# Nanobody edits against a Vibrio acylphosphatase

The target is an acylphosphatase from Vibrio.

Target sequence: MAFCNRLFIVSGLVQGVGFRYQTAHQGLLMGLTGYAKNLNNGDVEVLACGDENQVAEFATWLKKGPKSAFVERLEEVPTEKQATRDFVIL

Starting nanobody, numbered sequentially along the chain: QVQLQESGGGLVQPGGSLRLSCAASGSVSSSDFMGWYRQAPGKQREPVAISFTPSLTTYAEPVKGRFTISRDNAQNKVYLQMNSLKPEDTAVYYCWLFSLSTAEESWGQGTQVTVSS

Predicted starting complex, target first:
């Protein structure tokens, strides 16, 4: 049971469509901490911290995204960012 | 269509407390997300606290430990208990609902909270 911190950049129609709220909800349901943050370029930055198997399943969910959004691309970026105590919306 | 009505705002001294209430009416589901946003003068509206379910919530970092969101699904109400208030909490507080079935947001008209000596 390995703990990991993984950072994703989500591109597409992902701002103003409820994506961050539904992503935070999904992360919390899966026992993860992190955040979903709107970036100035229209992307959403998502940090997911927790059990590596749950983070992997969460990444699979992010590739599809919620029905209200359109995810064109999911990129993983190396990170030194740490786990948080919550899954927050930024 | 969803209508949101806030109450409970006002003027309070630093260190004081307020409790905001919001009643939702119209096409409201117990599975919808409800919460609170705030907007200070000259700033963007920002999330404060969100209730995904009565037991699954998230808070903005500046309010964590001081504010508590709670929810009455039977009456379609959401509350924000605000303790240890600081001048930087001064803002218009908006009730917010996100409909999972329509992916639409609904906003109240806002209630002013002023923290000042």
């Amino acid at each position: 049971m390995a703990f990991c911190n993984r950072l994703f950049i989500v591109s597409g129609l992902v701002q103003g469509v409820g994506f961050r709220y539904q992503t935070a909800h999904q992360g919390l349901l899966m026992g993860l901490t992190g955040y979903a943050k709107n970036l100035n370029n229209g992307d959403v930055e998502v940090l997911a911290c927790g059990d590596e198997n749950q983070v992997a399943e969460f990444a699979t969910w992010l590739k599809k995204g919620p029905k209200s959004a359109f995810v064109e691309r999911l990129e993983e970026v190396p990170t030194e960012k740490q786990a948080t105590r919550d899954f927050v919306i930024l | 269509q969803v209508q949101l009505q806030e109450s409970g705002g006002g003027l309070v001294q630093p260190g004081g407390s307020l409790r905001l209430s919001c009643a939702a009416s119209g096409s409201v589901s117990s599975s919808d997300f409800m919460g609170w946003y705030r907007q200070a003068p000259g700033k963007q509206r920002e999330p404060v606290a969100i209730s995904f379910t009565p037991s699954l919530t998230t808070y903005a970092e500046p309010v964590k430990g001081r504010f508590t969101i709670s929810r009455d699904n039977a009456q379609n109400k959401v509350y924000l208990q605000m303790n240890s208030l600081k001048p930087e909490d001064t803002a218009v507080y908006y009730c917010w609902l996100f409909s999972l079935s329509t992916a639409e947001e609904s906003w109240g008209q806002g209630t002013q909270v002023t923290v000042s000596s």

All structures here are modeled, so every effect on binding is a prediction, not a measurement.

## Trial 1

Applied to this binder, Phe33 to Leu, Thr57 to Tyr and Tyr59 to Gln are predicted to be highly detrimental to binding. In the parent (the best design so far), Phe33 of CDR1 rests against target Tyr21, Gln22 and His25. In CDR2, Thr57 grazes target Leu28 and Asp86, and the Tyr59 backbone hydrogen-bonds to Asp86. The variant cannot be placed reliably, possibly because leucine lacks the flat ring at 33. The parent stays.

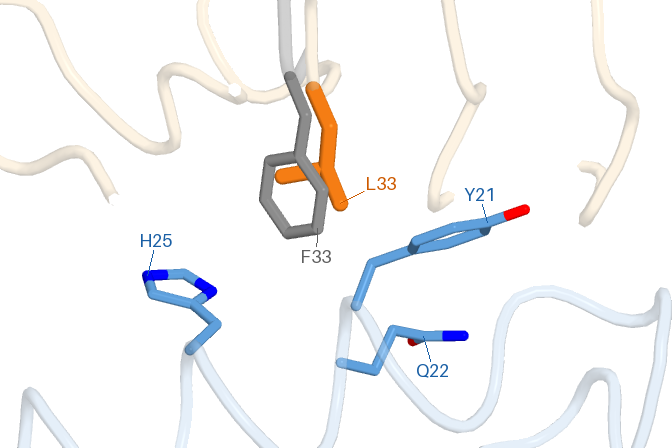
Phe33 to Leu beside target Tyr21, Gln22 and His25, with the old side chain gray, the new one orange and the target blue. In every panel, a dashed line is a polar contact in that particular model; the text follows the consensus of the predictions, so the two can differ.

## Trial 2

Leu56 to Ile, Thr58 to Arg and Leu100 to Gln are expected to weaken the complex greatly. Binder Thr58 hydrogen-bonds to target Asp86 and the Phe87 backbone, short links that a long arginine is unlikely to reproduce. The other edits alter contacts with target Leu28 and Leu29 (from Leu56) and Gln22 (from Leu100, in CDR3). No dependable complex emerges, and the parent is kept.

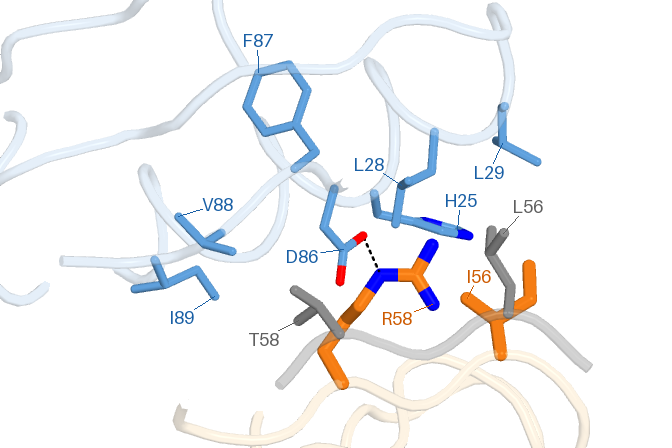
Thr58 to Arg and Leu56 to Ile near target Leu28, Leu29, Asp86 and Phe87.

## Trial 3

The predicted affinity with Thr58 to Ser, Tyr59 to Asp and Trp96 to Tyr is severely compromised. Serine retains a hydroxyl, but aspartate brings negative charge near target Asp86, and tyrosine offers target Tyr21 a smaller ring than Trp96 of CDR3 does. Any of these could explain the uncertain placement. None is carried forward.

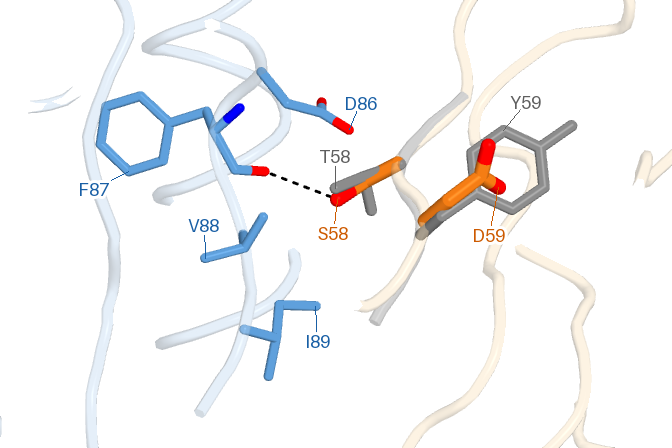
Thr58 to Ser and Tyr59 to Asp near target Asp86 and Phe87.

## Trial 4

With Leu56 to Trp, Thr58 to Pro and Glu105 to Gly, modeled binding drops sharply. Proline has neither a hydroxyl nor a backbone NH to offer target Asp86 and Phe87. Glycine removes the CDR3 side chain that touches and hydrogen-bonds to target Tyr21, while tryptophan may crowd target Leu28. The binding geometry is unresolved, and the parent stands.

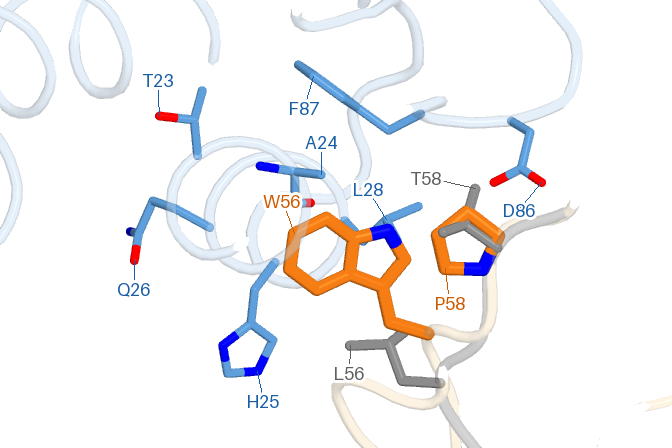
Leu56 to Trp and Thr58 to Pro, overlaid on the parent's pose, near target His25, Leu28, Asp86 and Phe87.

## Trial 5

Applied together, Phe33 to Ile, Leu100 to Pro and Glu104 to Arg are predicted to be very harmful to binding. Isoleucine removes the ring facing target Tyr21, Gln22 and His25, and proline may bend CDR3 where it meets Gln22. Binder Glu104 has no consistent target contact to lose. The variant finds no convincing fit and is dropped.

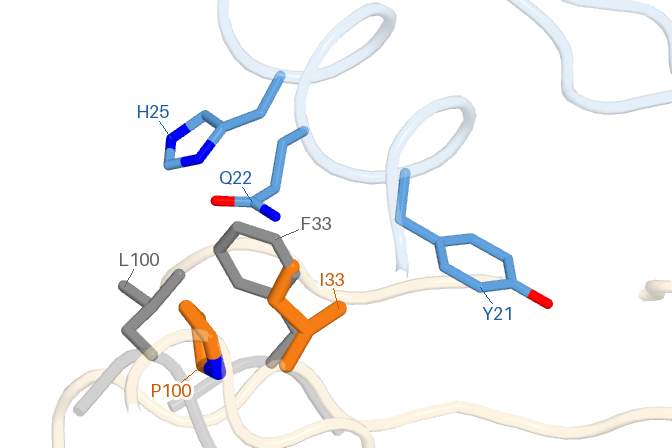
Phe33 to Ile and Leu100 to Pro beside target Tyr21, Gln22 and His25.

## Trial 6

Phe52 to Gln, Leu56 to Val and Glu105 to Val are expected to weaken the complex substantially. Phe52 of CDR2 lies along a target helix, against Tyr21, Ala24, His25 and Leu28, a largely nonpolar patch that probably suits glutamine poorly. The valines shorten the reach toward target Leu29 and remove a hydrogen-bond partner of Tyr21. No clear binding mode results, so the parent remains.

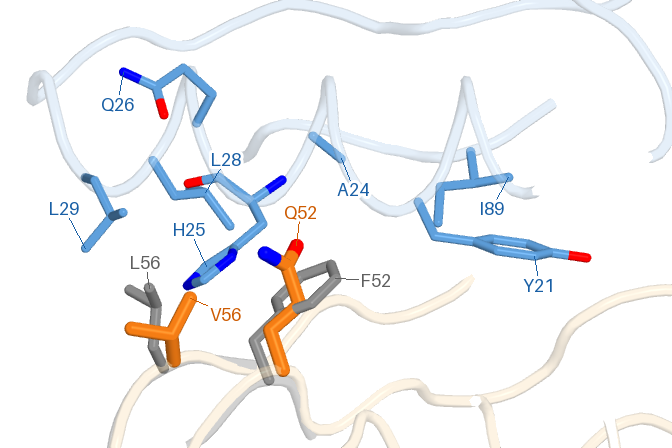
Phe52 to Gln and Leu56 to Val, overlaid on the parent's pose, near target Tyr21, Ala24, His25, Leu28 and Leu29.

## Trial 7

For Phe52 to Leu, Tyr59 to Lys and Trp96 to Met, predicted affinity is heavily compromised. Binder positions 52 and 96 stay hydrophobic, but both lose rings that contact target Tyr21, so shape may matter as well as hydrophobicity. Lysine could in principle retain the backbone bond to target Asp86, but the model is too uncertain to tell. The parent is retained.

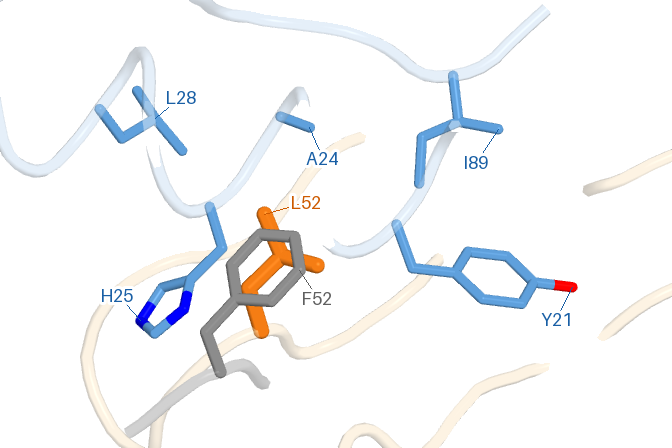
Phe52 to Leu beside target Tyr21, Ala24, His25 and Leu28.

## Trial 8

With Phe98 to Trp, Leu100 to Pro and Glu104 to Arg, binding falls steeply in the model. Phe98 of CDR3 sits against target Gly18, Tyr21 and Gln22, where tryptophan may be too bulky. The other two edits also appear in trial 5, however, and could account for both poorly defined complexes. All three are discarded.

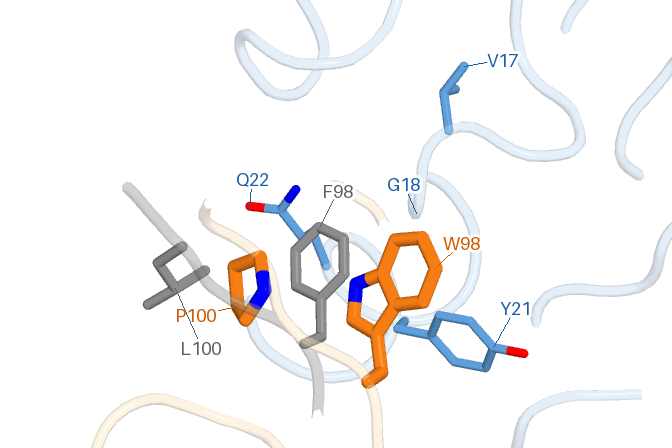
Phe98 to Trp and Leu100 to Pro near target Val17, Gly18, Tyr21 and Gln22.

## Trial 9

Applied to the parent, Phe33 to Ile, Thr58 to Tyr and Trp96 to Ile are predicted to be strongly detrimental. Two rings that flank target Tyr21 become branched aliphatic groups. Tyrosine keeps a hydroxyl at 58, but probably holds it too far out to bond with target Asp86 and Phe87. The variant has no trustworthy placement and is set aside.

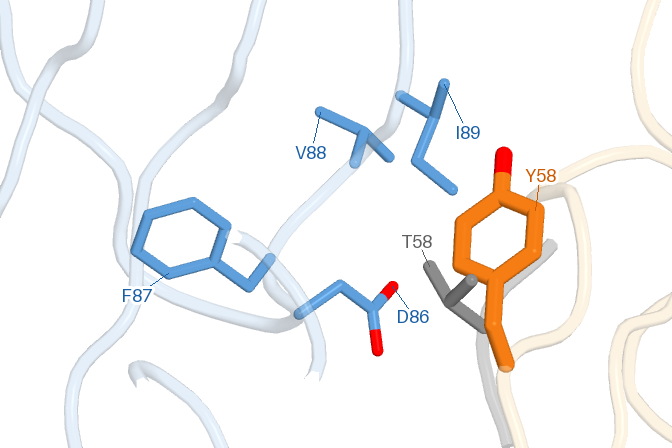
Thr58 to Tyr near target Asp86, Phe87, Val88 and Ile89.

## Trial 10

Ile50 to Leu, Phe52 to Val and Thr58 to Ile are expected to leave the complex far weaker. Ile50 of CDR2 only brushes target Tyr21 and Ile89. The likelier causes are valine covering less of the target helix and isoleucine lacking a hydroxyl for target Asp86, though the uncertain model cannot confirm either. The parent continues.

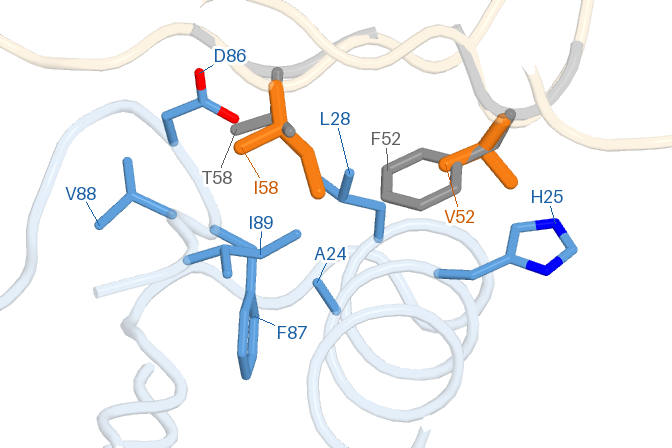
Phe52 to Val and Thr58 to Ile, overlaid on the parent's pose, near target Ala24, His25, Leu28, Asp86 and Phe87.

## Trial 11

The computed affinity with Phe52 to Ser, Leu56 to Arg and Thr58 to Val is badly compromised. Serine and arginine put polar groups where the parent covers target Leu28 with hydrophobic ones. Valine mimics threonine's shape without its hydroxyl. Both kinds of CDR2 contact plausibly suffer, and no reliable arrangement is found. The parent holds.

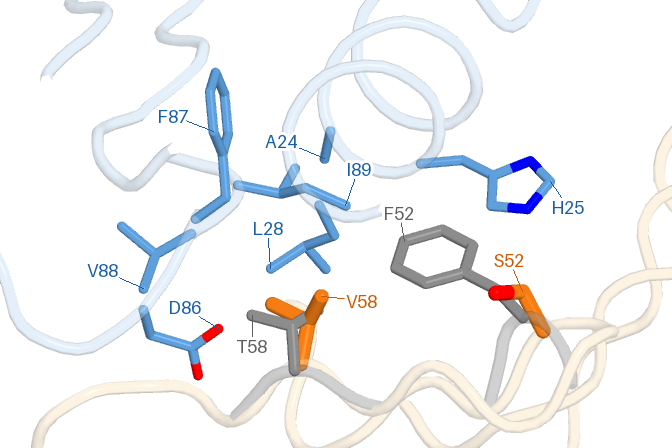
Thr58 to Val and Phe52 to Ser, overlaid on the parent's pose, near target Ala24, His25, Leu28, Asp86 and Phe87.

## Trial 12

With Phe33 to Trp, Phe52 to Ser and Tyr59 to Phe, modeled binding drops a long way. The two binder rings around target His25 both change, one enlarged and one removed, which may spoil the fit. The edit at 59 looks milder, since that residue bonds to target Asp86 through its backbone. The complex is ill defined, and the edits are not kept.

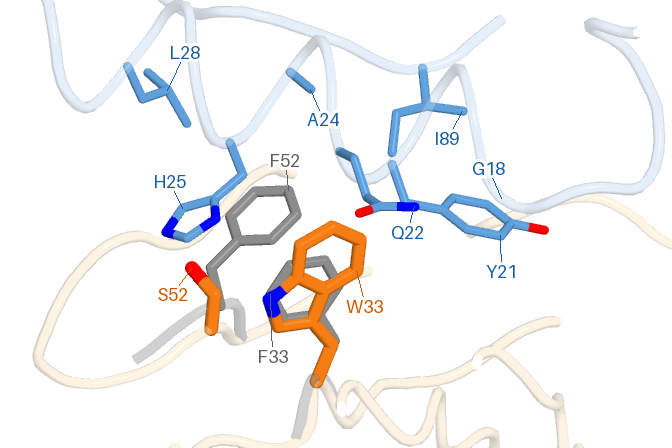
Phe33 to Trp and Phe52 to Ser, overlaid on the parent's pose, near target Tyr21, Gln22, Ala24 and His25.

## Trial 13

In combination, Phe52 to Leu, Tyr59 to His and Trp96 to Gln are predicted to be very damaging to binding. As in trial 7, target Tyr21 loses two aromatic neighbors, and this time one replacement is polar. That may be why the binder cannot be positioned with certainty. The parent is unchanged.

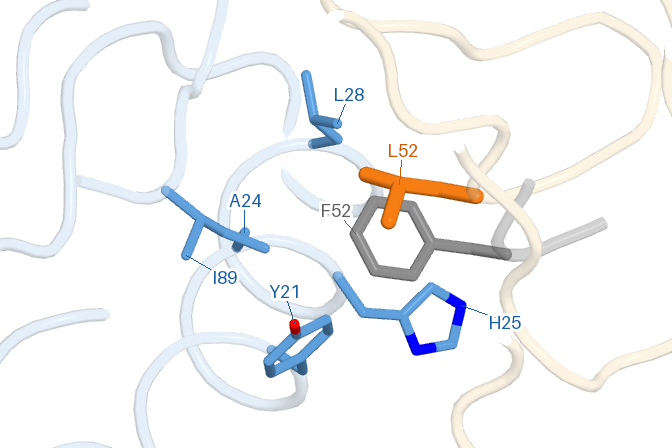
Phe52 to Leu against target Tyr21, Ala24, His25 and Leu28.

## Trial 14

Phe33 to Tyr, Ile50 to Val and Tyr59 to Leu are expected to strengthen the complex. Tyr33 keeps the ring's contacts with target Tyr21, Gln22 and His25, and adds a hydrogen bond to His25. Val50, although smaller, now settles against target Ile89. Leu59 preserves the backbone bond to target Asp86, which therefore needs no ring at this position. The new hydrogen bond and closer packing plausibly help, but neither is tested alone. This variant becomes the parent.

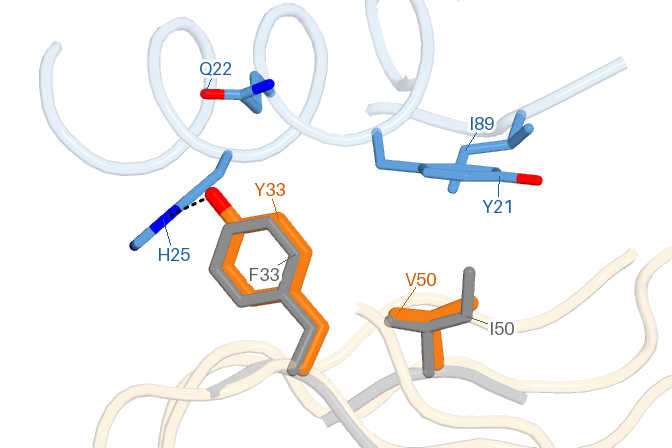
Phe33 to Tyr and Ile50 to Val beside target Tyr21, Gln22, His25 and Ile89.

## Trial 15

With Thr53 to Val, Thr58 to Ile and Ala103 to Lys, predicted affinity is deeply compromised. Binder Thr53 (CDR2) and Ala103 (CDR3) only skim target His25 and Ser68, respectively. Losing the Thr58 hydroxyl beside target Asp86 and Phe87 is the more obvious suspect, although lysine also adds bulk and charge. No credible complex is obtained, and the trial 14 design remains the parent.

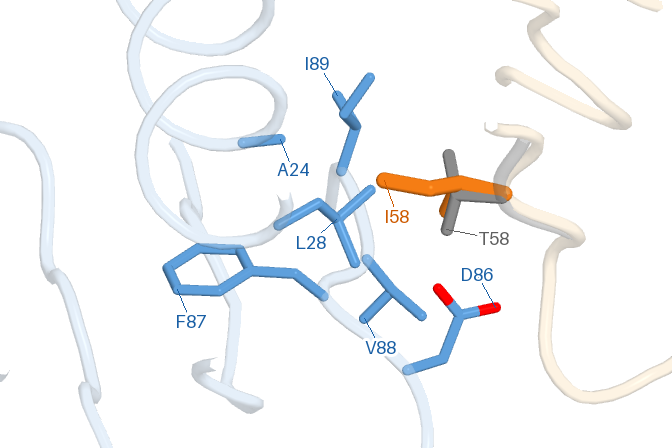
Thr58 to Ile, overlaid on the parent's pose, near target Asp86, Phe87 and Val88.

## Trial 16

With Val50 to Phe, Leu59 to Phe and Phe98 to Met, binding rises in the model. Phe50 keeps the contact with target Ile89 and also reaches Tyr21, bridging a strand and a helix. Phe59 retains the backbone bond to target Asp86, suggesting that it was not the main problem in trial 12. The flexible Met98 stays against target Gly18 and Tyr21 but releases Gln22.

Elsewhere, binder Ala103 gains contact with target Val17, while binder Leu56 loses target Leu28. Fuller packing by Phe50 may outweigh the losses, but the gain belongs to the three edits jointly. All pass into the new parent.

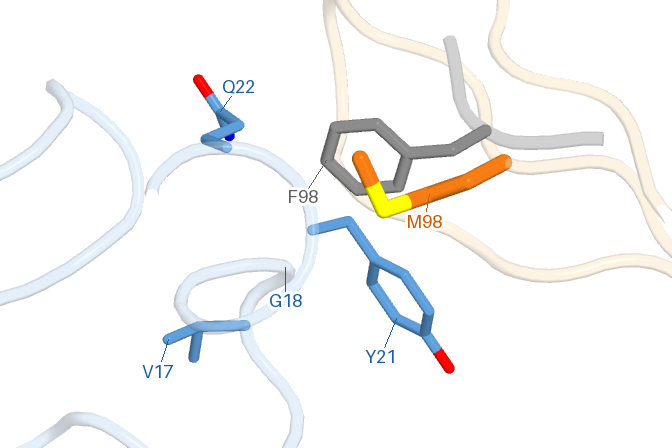
Phe98 to Met beside target Val17, Gly18, Tyr21 and Gln22.

## Trial 17

Applied to this parent, Phe50 to His, Phe52 to Gln and Thr57 to Met are predicted to be severely detrimental. Two nonpolar rings that together cover target Tyr21, Ala24, His25, Leu28 and Ile89 give way to polar groups, which are probably costlier to bury. Binder Thr57 has only glancing contacts to lose. The variant's placement is doubtful, and the parent stays.

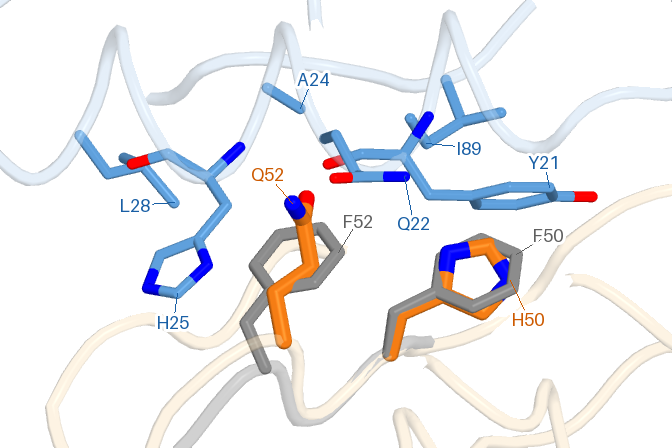
Phe52 to Gln and Phe50 to His, overlaid on the parent's pose, near target Tyr21, Ala24, His25, Leu28 and Ile89.

## Trial 18

Phe50 to Tyr, Trp96 to Arg and Leu100 to Asn are expected to weaken the complex drastically. They introduce a hydroxyl near target Ile89, a charge beside Tyr21 and a short amide at Gln22. The added polarity may disrupt the parent's packing, but without a well-defined complex no single edit can be blamed. The parent is kept.

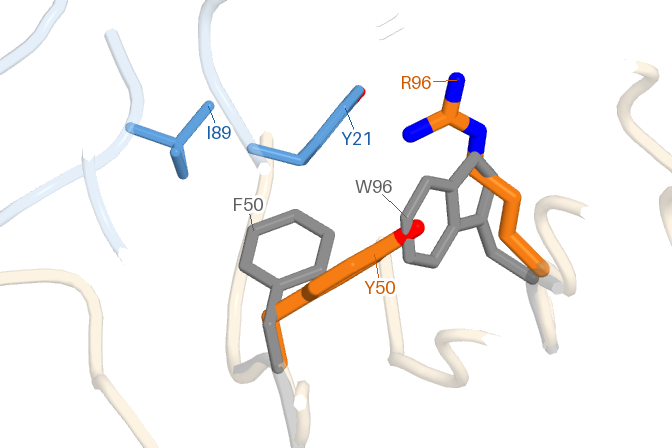
Phe50 to Tyr and Trp96 to Arg, overlaid on the parent's pose, near target Tyr21 and Ile89.

## Trial 19

For Thr58 to Ser, Met98 to Ile and Leu100 to His, computed affinity is greatly compromised. Serine could still bond to target Asp86 and Phe87, but lacks threonine's methyl group. Branched isoleucine may fit poorly against target Gly18 and Tyr21, and histidine changes the surface offered to Gln22. The edits are fairly modest, and the contacts do not explain why the binding mode becomes so uncertain. The parent stands.

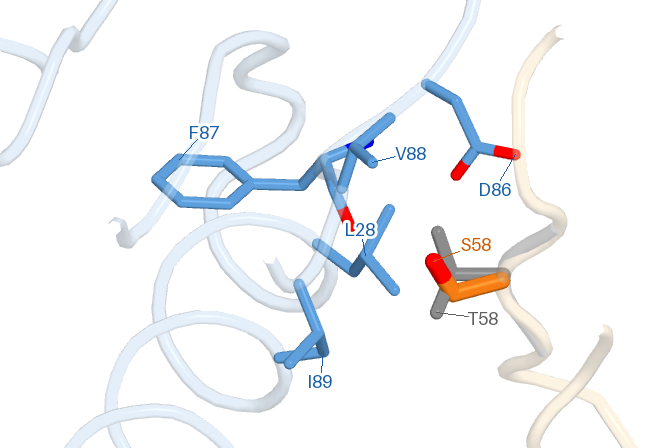
Thr58 to Ser, overlaid on the parent's pose, near target Asp86, Phe87 and Val88.

## What the predictions favor

The best design is that of trial 16, which carries Phe33 to Tyr, Ile50 to Phe, Tyr59 to Phe and Phe98 to Met. It is predicted to bind far better than the starting design, with a confidently modeled interface.

Final sequence: QVQLQESGGGLVQPGGSLRLSCAASGSVSSSDYMGWYRQAPGKQREPVAFSFTPSLTTFAEPVKGRFTISRDNAQNKVYLQMNSLKPEDTAVYYCWLMSLSTAEESWGQGTQVTVSS

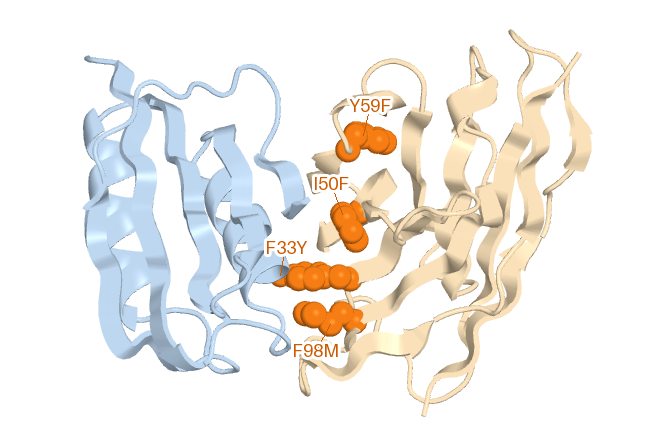
The final complex, with the target pale blue, the binder pale orange and side chains that differ from the start as orange spheres.

The predictions favor a mostly aromatic enclosure for target Tyr21, formed by binder Tyr33, Phe50, Phe52, Trp96 and Met98, with a hydrogen bond from framework Tyr37. Tyr33 also bonds to target His25, and Phe50 extends to target Ile89. Around this core, nonpolar binder residues Leu56, Leu100 and Ala103 meet target Leu29, Gln22 and Val17, respectively.

A second, polar anchor centers on target Asp86. Binder Thr58 hydrogen-bonds to it and to the Phe87 backbone, and framework Lys64 forms a salt bridge with it. Binder position 59 bonds through its backbone and accommodates tyrosine, leucine or phenylalanine.

The predictions argue against replacing binder Thr58, Phe52 or Trp96, even conservatively, and against polar groups at 50 or aliphatic ones at 33. Every variant that changes Leu56 or Leu100 also fares far worse. Because edits always come in groups, these cautions are inferences, with the most repeated support for keeping Thr58 and Phe52.